A tryptophan, with a leucine for company, gives this site on a Corynebacterium N-acetylmuramoyl-L-alanine amidase a hydrophobic patch, flanked by loops bearing aspartates. The binder is a 123-residue nanobody, numbered sequentially along its chain rather than by an antibody scheme. All structures and effects on binding described here are computed, and none comes from a laboratory test.

Target: MPNAYKTTHTLLTANDDGIAGTRRLLAVHTFEGQDLDAVAMARYQQSLDAAGSYHLVIDRDGASARENDDEYIPWAAMYTGNRAAFHFSLAGRAAMTRDEWLARPAQLETLAQVLAAYSKAYGIPLIRRDAADLARGAWGVCGHADISGAWHESDHTDPGPGFPFDVVIDRAKAILAEALDPNRCTPN

Starting nanobody: QVQLQESGGGLVQAGGSLRLTCALSERIDNLNIVGWFRQPPGKEREFVASLKVRDDRTHYTDSVKGRFTISRDNAENTLYLQMNSLKTEDTAVYYCAALRRPPGGYGGGESYWGQGTQVTVSS

In the starting model, the nanobody's Ile33 and Leu99 lie against the target's Leu48 and Trp75, while its Arg57, Arg101 and Arg45 form salt bridges with the target's Asp16, Asp17 and Asp49, respectively. Every mutation is in the nanobody, and each variant is built on the incumbent, the best design so far.

If His59Leu/Tyr106Trp is introduced, binding is predicted to improve greatly. In CDR2, His59 rests on the target's Leu12, Thr13 and Ala14 and hydrogen-bonds to the Thr13 backbone. Leucine gives up the bond but keeps the packing, plausibly a good trade on a largely nonpolar stretch. In CDR3, Trp106 retains the tyrosine's contact with target Tyr79 and also reaches Met78, though the binder's Arg101 slips off Trp75. Either mutation could be responsible, and both go into the new incumbent.

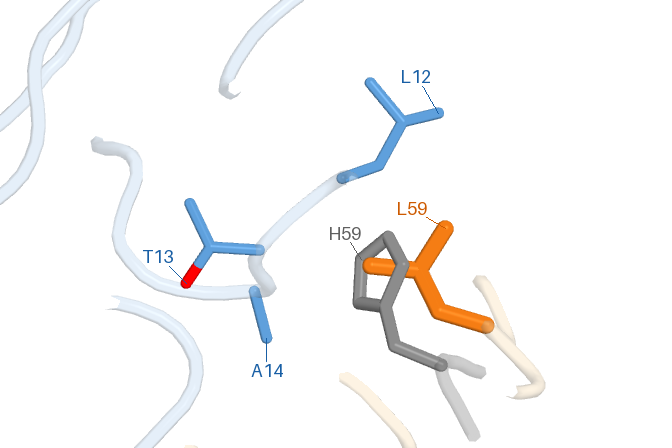
His59Leu beside target Leu12, Thr13 and Ala14, with the old side chain gray, the new one orange and the target's residues blue. Each close-up shows one of several predicted models, with close polar atoms joined by dashes; the text goes by what most predictions agree on, which may be fewer bonds.

Ile33Phe/Leu99Ala/Trp106Arg, compared with the incumbent, produces far looser predicted binding. Ile33 in CDR1 normally fits against the target's Ala14, Leu48 and Trp75, Leu99 against Trp75, and Trp106 against Met78 and Tyr79. The variant cannot be placed reliably on the target, so there are no new contacts to read. Disturbing all these hydrophobic contacts together may be too much.

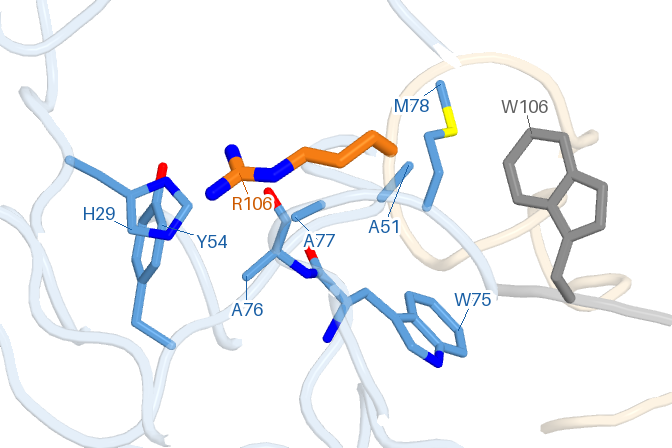
Trp106Arg, laid onto the earlier design's pose, near target residues including Trp75, Ala77 and Met78.

With Ile33Phe/Gly107Ser introduced, predicted affinity falls sharply. Again the model finds no convincing docking. A phenyl ring may not fit where Ile33 sits, but Gly107 in CDR3 makes a backbone hydrogen bond to target Asp17, and serine could disfavor the conformation that allows it. Phe33 is common to both setbacks, which makes it a suspect without isolating it.

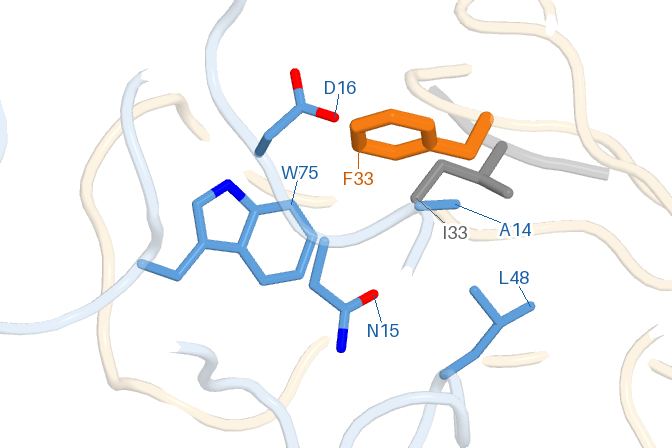
Ile33Phe among target Ala14, Asn15, Asp16, Leu48 and Trp75.

Against the target, Arg54Asp makes for a better binder in the prediction. This CDR2 arginine bonds to the backbone of target Asp17 in the starting model, but has no persistent partner in the incumbent, and neither does the aspartate. Elsewhere, Arg101 regains target Trp75, Trp106 exchanges Met78 for Glu153, and Leu59 loses Ala14. These shifts do not clearly explain the gain. Asp54 is carried forward.

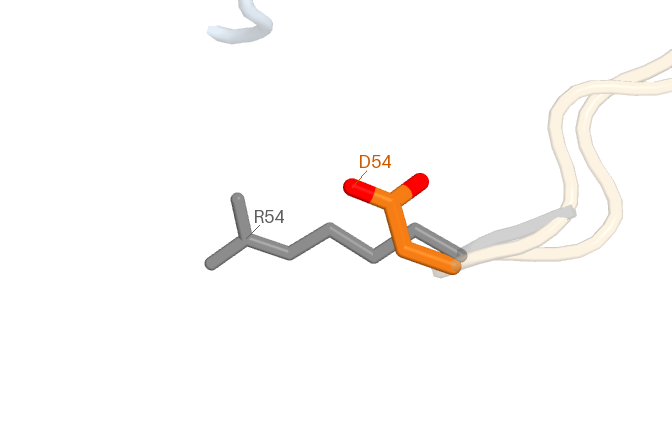
Arg54Asp, with no target residue close enough to be drawn.

With Arg57Thr/Leu59Tyr/Trp106Asn in place, modelled binding is much weaker than for the incumbent. No dependable complex emerges. Threonine cannot reproduce the salt bridge from Arg57 in CDR2 to target Asp16, and is probably too short to lie on Tyr72. Tyrosine adds bulk against the target's Leu12 and Thr13, and asparagine removes the ring that meets Tyr79 and Glu153. The blame cannot be divided.

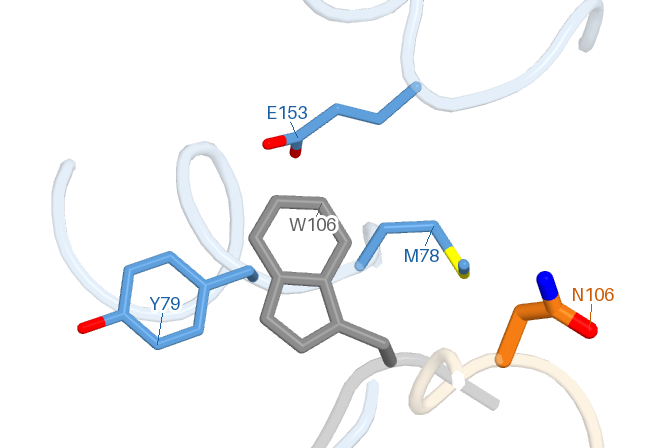
Trp106Asn, laid onto the earlier design's pose, with target Met78, Tyr79 and Glu153.

If Ile33Ser/Gly104Asn/Ser111Thr is made, binding is expected to suffer badly. Ser33 only grazes target Leu48, abandoning Ala14 and Trp75, and the binder's Leu99 also lets go of Leu48. In CDR3, Asn104 settles on target Tyr79, which the glycine merely brushes, while Thr111 swaps the serine's hydrogen bond to Asp49 for one to the Leu48 backbone. The likeliest cost is a small polar side chain leaving the hydrophobic patch poorly covered.

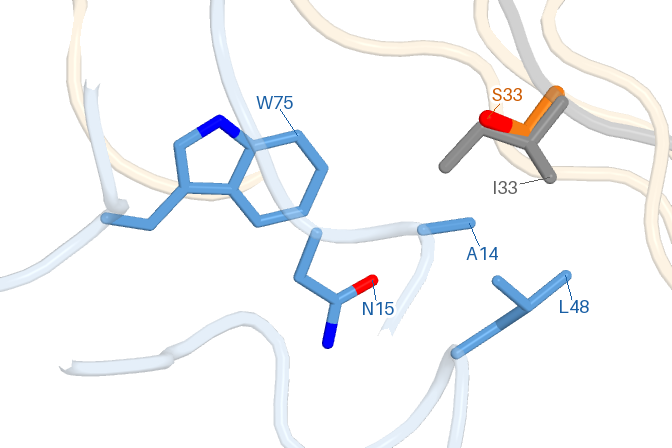
Ile33Ser with target Ala14, Asn15, Leu48 and Trp75.

Leu59Ser/Ala98Leu/Ser111Trp, set against the incumbent, gives much looser computed binding. The model cannot settle on a binding mode. In CDR3, Ala98 lies just at the edge of target Leu48, and Ser111 sits against that leucine while bonding to Asp49. Enlarging both could crowd this loop, while Ser59 offers little nonpolar surface to the target's Leu12 and Thr13.

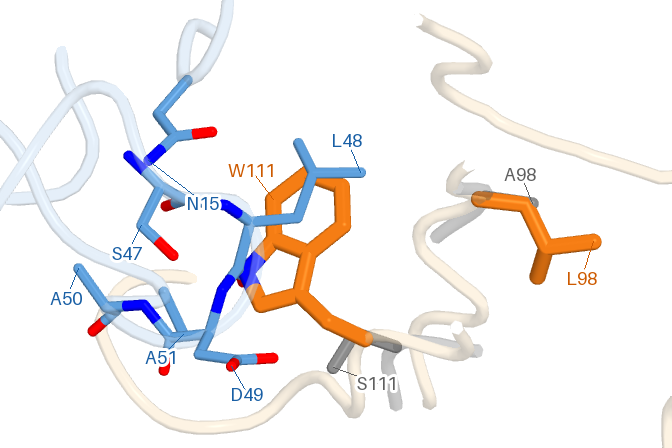
Ser111Trp and Ala98Leu, laid onto the earlier design's pose, near target Ser47, Leu48, Asp49 and their neighbors.

With Gly104Trp introduced, predicted affinity holds about steady. The glycine skims the target's Tyr79 and Arg83, whereas the indole lies against Tyr79, and the binder's Trp106 recovers Met78. There is evidently room for a large residue, but the extra contact brings no clear benefit, and the incumbent stays.

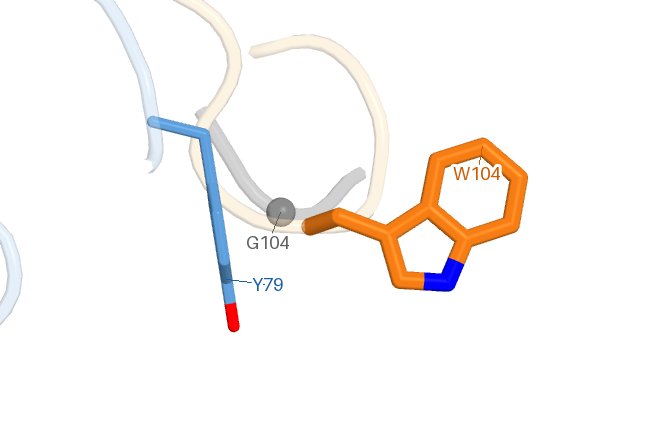
Gly104Trp next to target Tyr79.

Against this target, Leu59Val/Gly105Ser makes for a far worse predicted binder. The shorter, beta-branched valine holds target Leu12 but loses Thr13. Gly105 in CDR3 lightly touches the target's Asp17 and Tyr79, where serine makes no lasting contact, and the binder's Ser111 stops packing on Leu48. Lost reach at 59 and lost backbone freedom at 105 are both plausible causes.

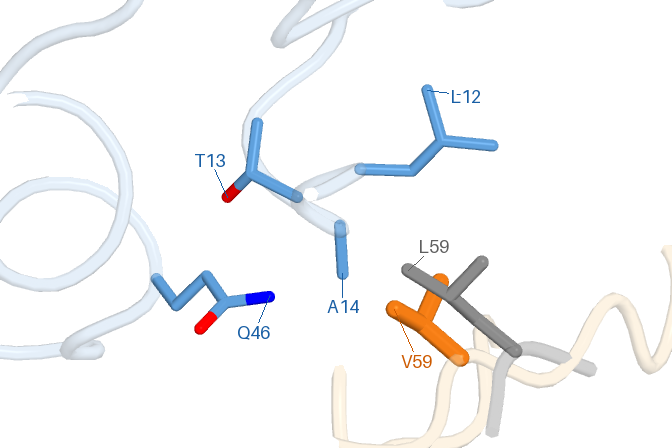
Leu59Val with target Leu12, Thr13, Ala14 and Gln46.

With Ser50Ala/Gly104Trp/Trp106Gly in place, predicted binding is stronger than for the incumbent. Ala50 in CDR2, like the serine, only brushes target Ala14, though Leu59 now packs on that residue again. Trp104 and Gly106 both sit lightly by the target's Met78 and Tyr79, and the old tryptophan's packing on Tyr79 and Glu153 is gone, so the contacts explain little. Since Gly104Trp alone is neutral, the gain presumably needs the alanine, the glycine or some combination. All three mutations enter the incumbent.

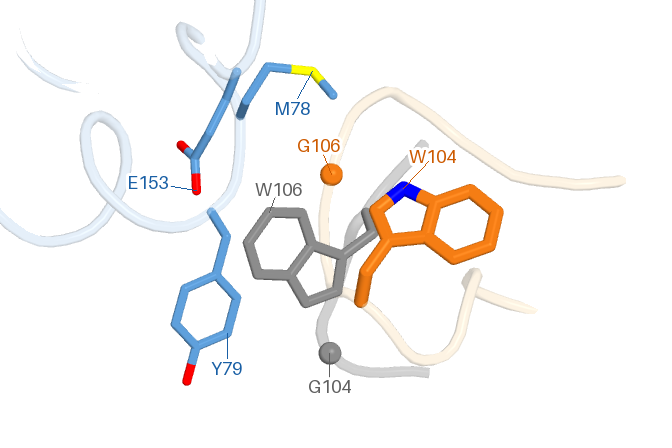
Trp106Gly and Gly104Trp near target Met78, Tyr79 and Glu153.

If Leu59Thr/Gly105Asp is made, binding will probably be severely compromised. Threonine keeps only target Leu12, losing Thr13 and Ala14. Gly105 lies lightly along the target's Asp17, Met78, Tyr79, Asn82 and Arg83, but aspartate engages none of them steadily and may be repelled by Asp17. The binder's Ser111 again loses its packing on Leu48.

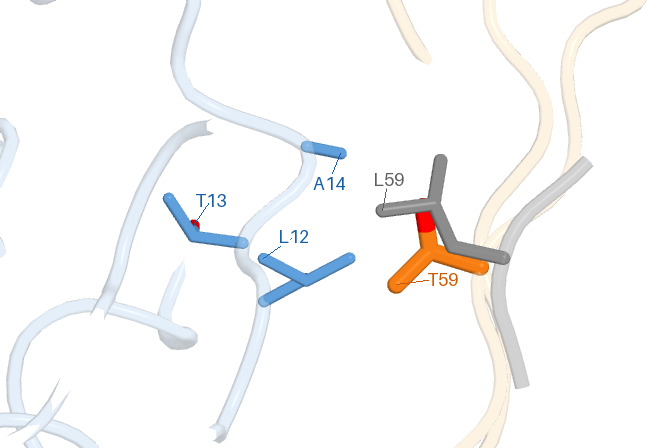
Leu59Thr beside target Leu12, Thr13 and Ala14.

Leu99Ala/Gly105Asn/Ser111Trp, compared with the incumbent, produces far looser modelled binding. Alanine loses the leucine's hold on target Leu48 and Trp75. Trp111 reaches both and bonds to the Leu48 backbone, and Asn105 finds Met78, yet much else comes apart. The binder's Arg101 loses both its Asp17 salt bridge and Trp75, and neither position 111 nor framework Trp113 still hydrogen-bonds to target Asp49. The new packing apparently cannot repay these losses.

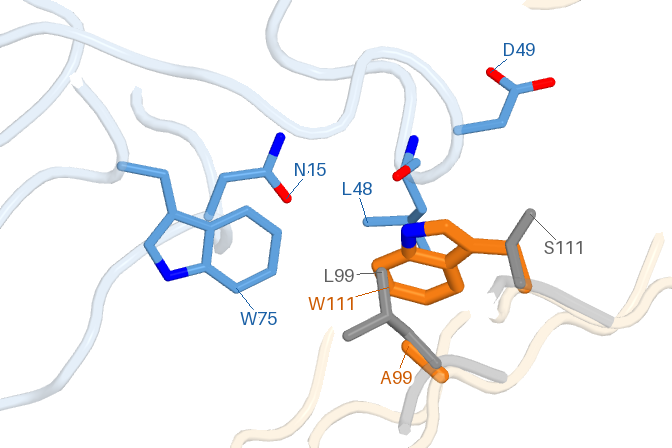
Ser111Trp and Leu99Ala with target Asn15, Leu48, Asp49 and Trp75.

With Arg57Tyr introduced, computed affinity drops steeply. Here a single mutation carries the whole effect. Arginine pairs its charge with target Asp16 while lying on Tyr72; tyrosine forms no salt bridge and scarcely reaches that ring. The binder's Lys52 also loses its hydrogen bond to the backbone of target Ala14, suggesting that Arg57 helps seat CDR2 as a whole.

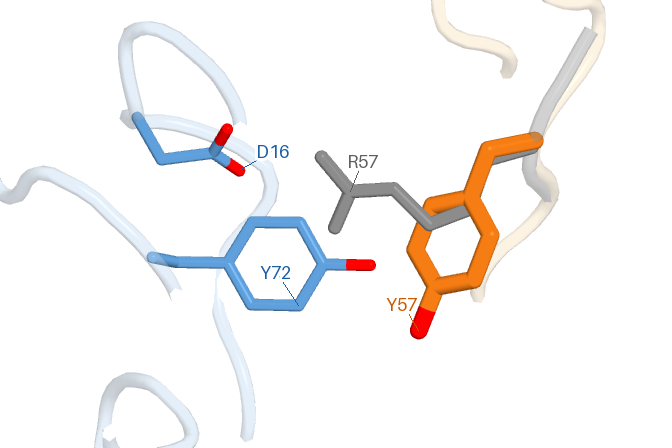
Arg57Tyr with target Asp16 and Tyr72.

Against the target, Leu59Thr/Gly106Leu/Gly108Ser makes for a much poorer binder in the model. Thr59 once more retains only target Leu12. Leu106 packs on Met78 and Trp104 on Tyr79, but Ser108 loses the glycine's faint contact with target Trp75, and Ser111 no longer packs on Leu48. That last loss accompanies each valine or threonine at 59, although CDR3 glycines also change every time.

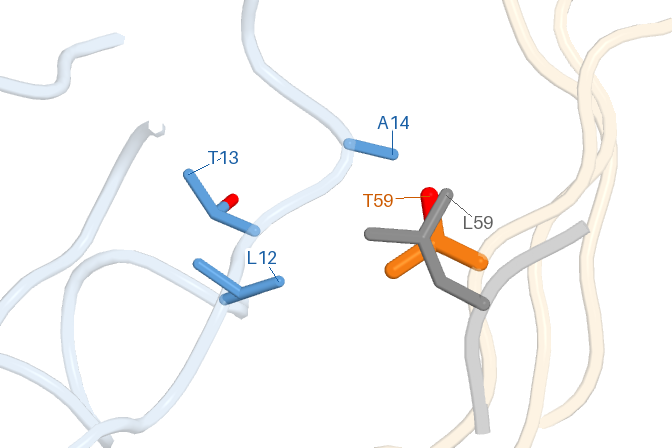
Leu59Thr against target Leu12, Thr13 and Ala14.

With Gly106Arg in place, predicted binding is weaker than for the incumbent. Arginine packs on target Met78, which glycine only brushes, but gains no salt bridge to Glu153. A long charged side chain may pay for lost solvation and mobility without finding a partner, although the contacts alone do not establish this.

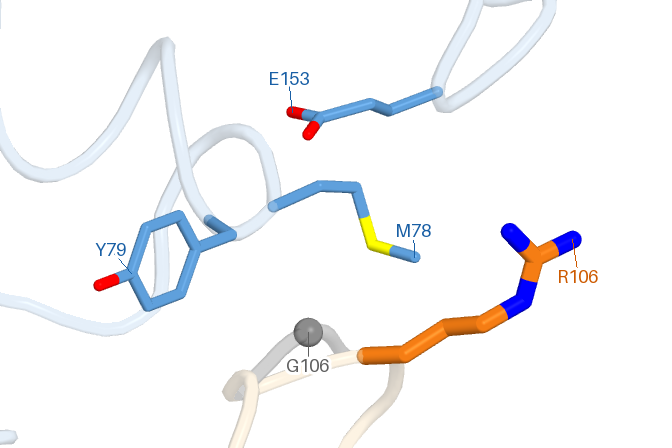
Gly106Arg near target Met78, Tyr79 and Glu153.

If Arg57Ile/Leu99Ile is made, binding is expected to be badly compromised. The nanobody has no reliable placement. Isoleucine at 57 cannot pair with target Asp16, which could suffice given the tyrosine result. At 99 it keeps the hydrophobicity but moves the branch point, and whether that suits the target's Leu48 and Trp75 remains unresolved.

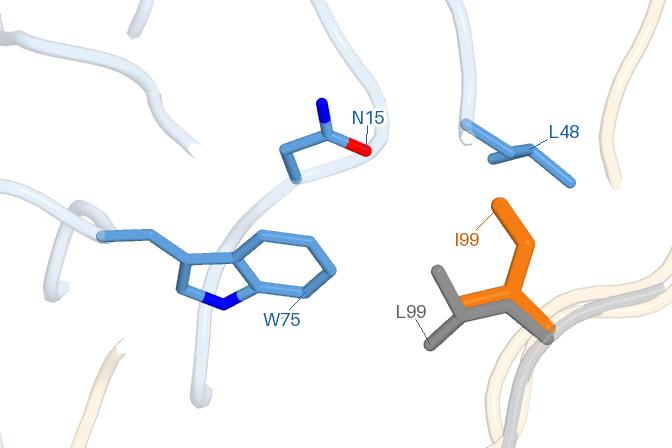
Leu99Ile, laid onto the earlier design's pose, with target Asn15, Leu48 and Trp75.

Arg57Thr/Ala98Val, relative to the incumbent, yields far looser predicted binding. This complex, too, is not modelled with confidence. Threonine again removes the charge facing target Asp16 and the long side chain over Tyr72. Valine might crowd target Leu48, but losing the arginine offers explanation enough.

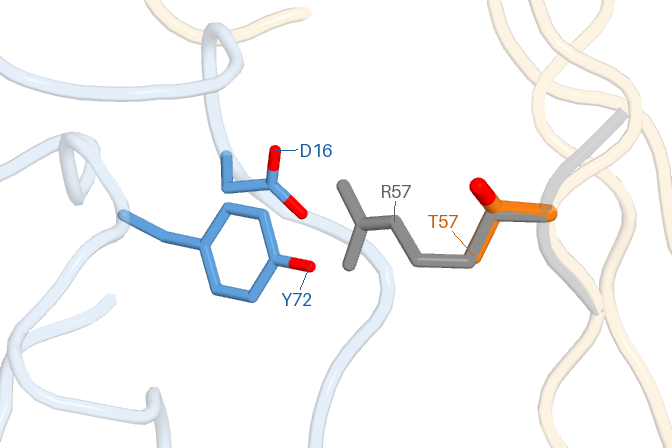
Arg57Thr, laid onto the earlier design's pose, with target Asp16 and Tyr72.

The best design overall carries Ser50Ala/Arg54Asp/His59Leu/Gly104Trp/Tyr106Gly. It is predicted to bind far better than the starting nanobody, with a confidently modelled interface.

Final nanobody: QVQLQESGGGLVQAGGSLRLTCALSERIDNLNIVGWFRQPPGKEREFVAALKVDDDRTLYTDSVKGRFTISRDNAENTLYLQMNSLKTEDTAVYYCAALRRPPWGGGGGESYWGQGTQVTVSS

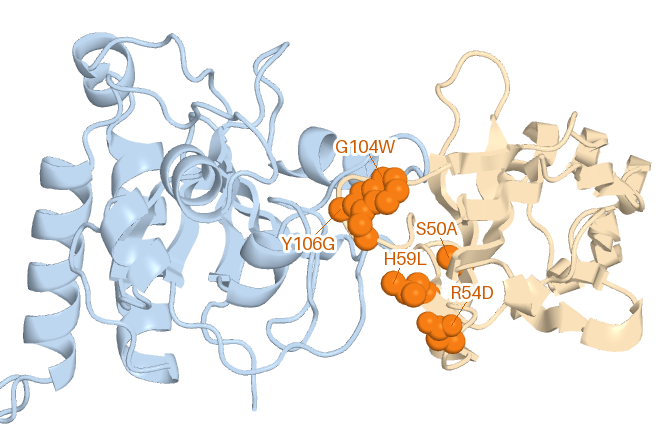
The whole final complex, with the target pale blue, the binder pale orange and side chains that differ from the start as orange spheres.

For this target, the predictions favor closely fitted aliphatic residues surrounded by positive charges that meet its aspartates. Binder Ile33 and Leu99 cover the target's Leu48 and Trp75, framework Phe37 and Phe47 rest along its Gln46 to Leu48 stretch, and Leu59 spans its Leu12 to Ala14. Arg57, on target Asp16 and Tyr72, is the best-supported requirement. Lys52 also pairs with Asp16, Arg101 with Asp17 and Arg45 with Asp49, which takes further hydrogen bonds from the binder's Ser111 and Trp113.

The predictions also favor aspartate over arginine at binder position 54 and glycine over arginine at 106, and they tolerate tryptophan at 104. They argue against removing Arg57 and, less firmly because those mutations come in groups, against resizing 33, shortening 59 or 99, enlarging 98 or 111, and replacing the glycines at 105, 107 and 108. Extra packing around the target's Met78 and Tyr79 does not by itself bring stronger predicted binding.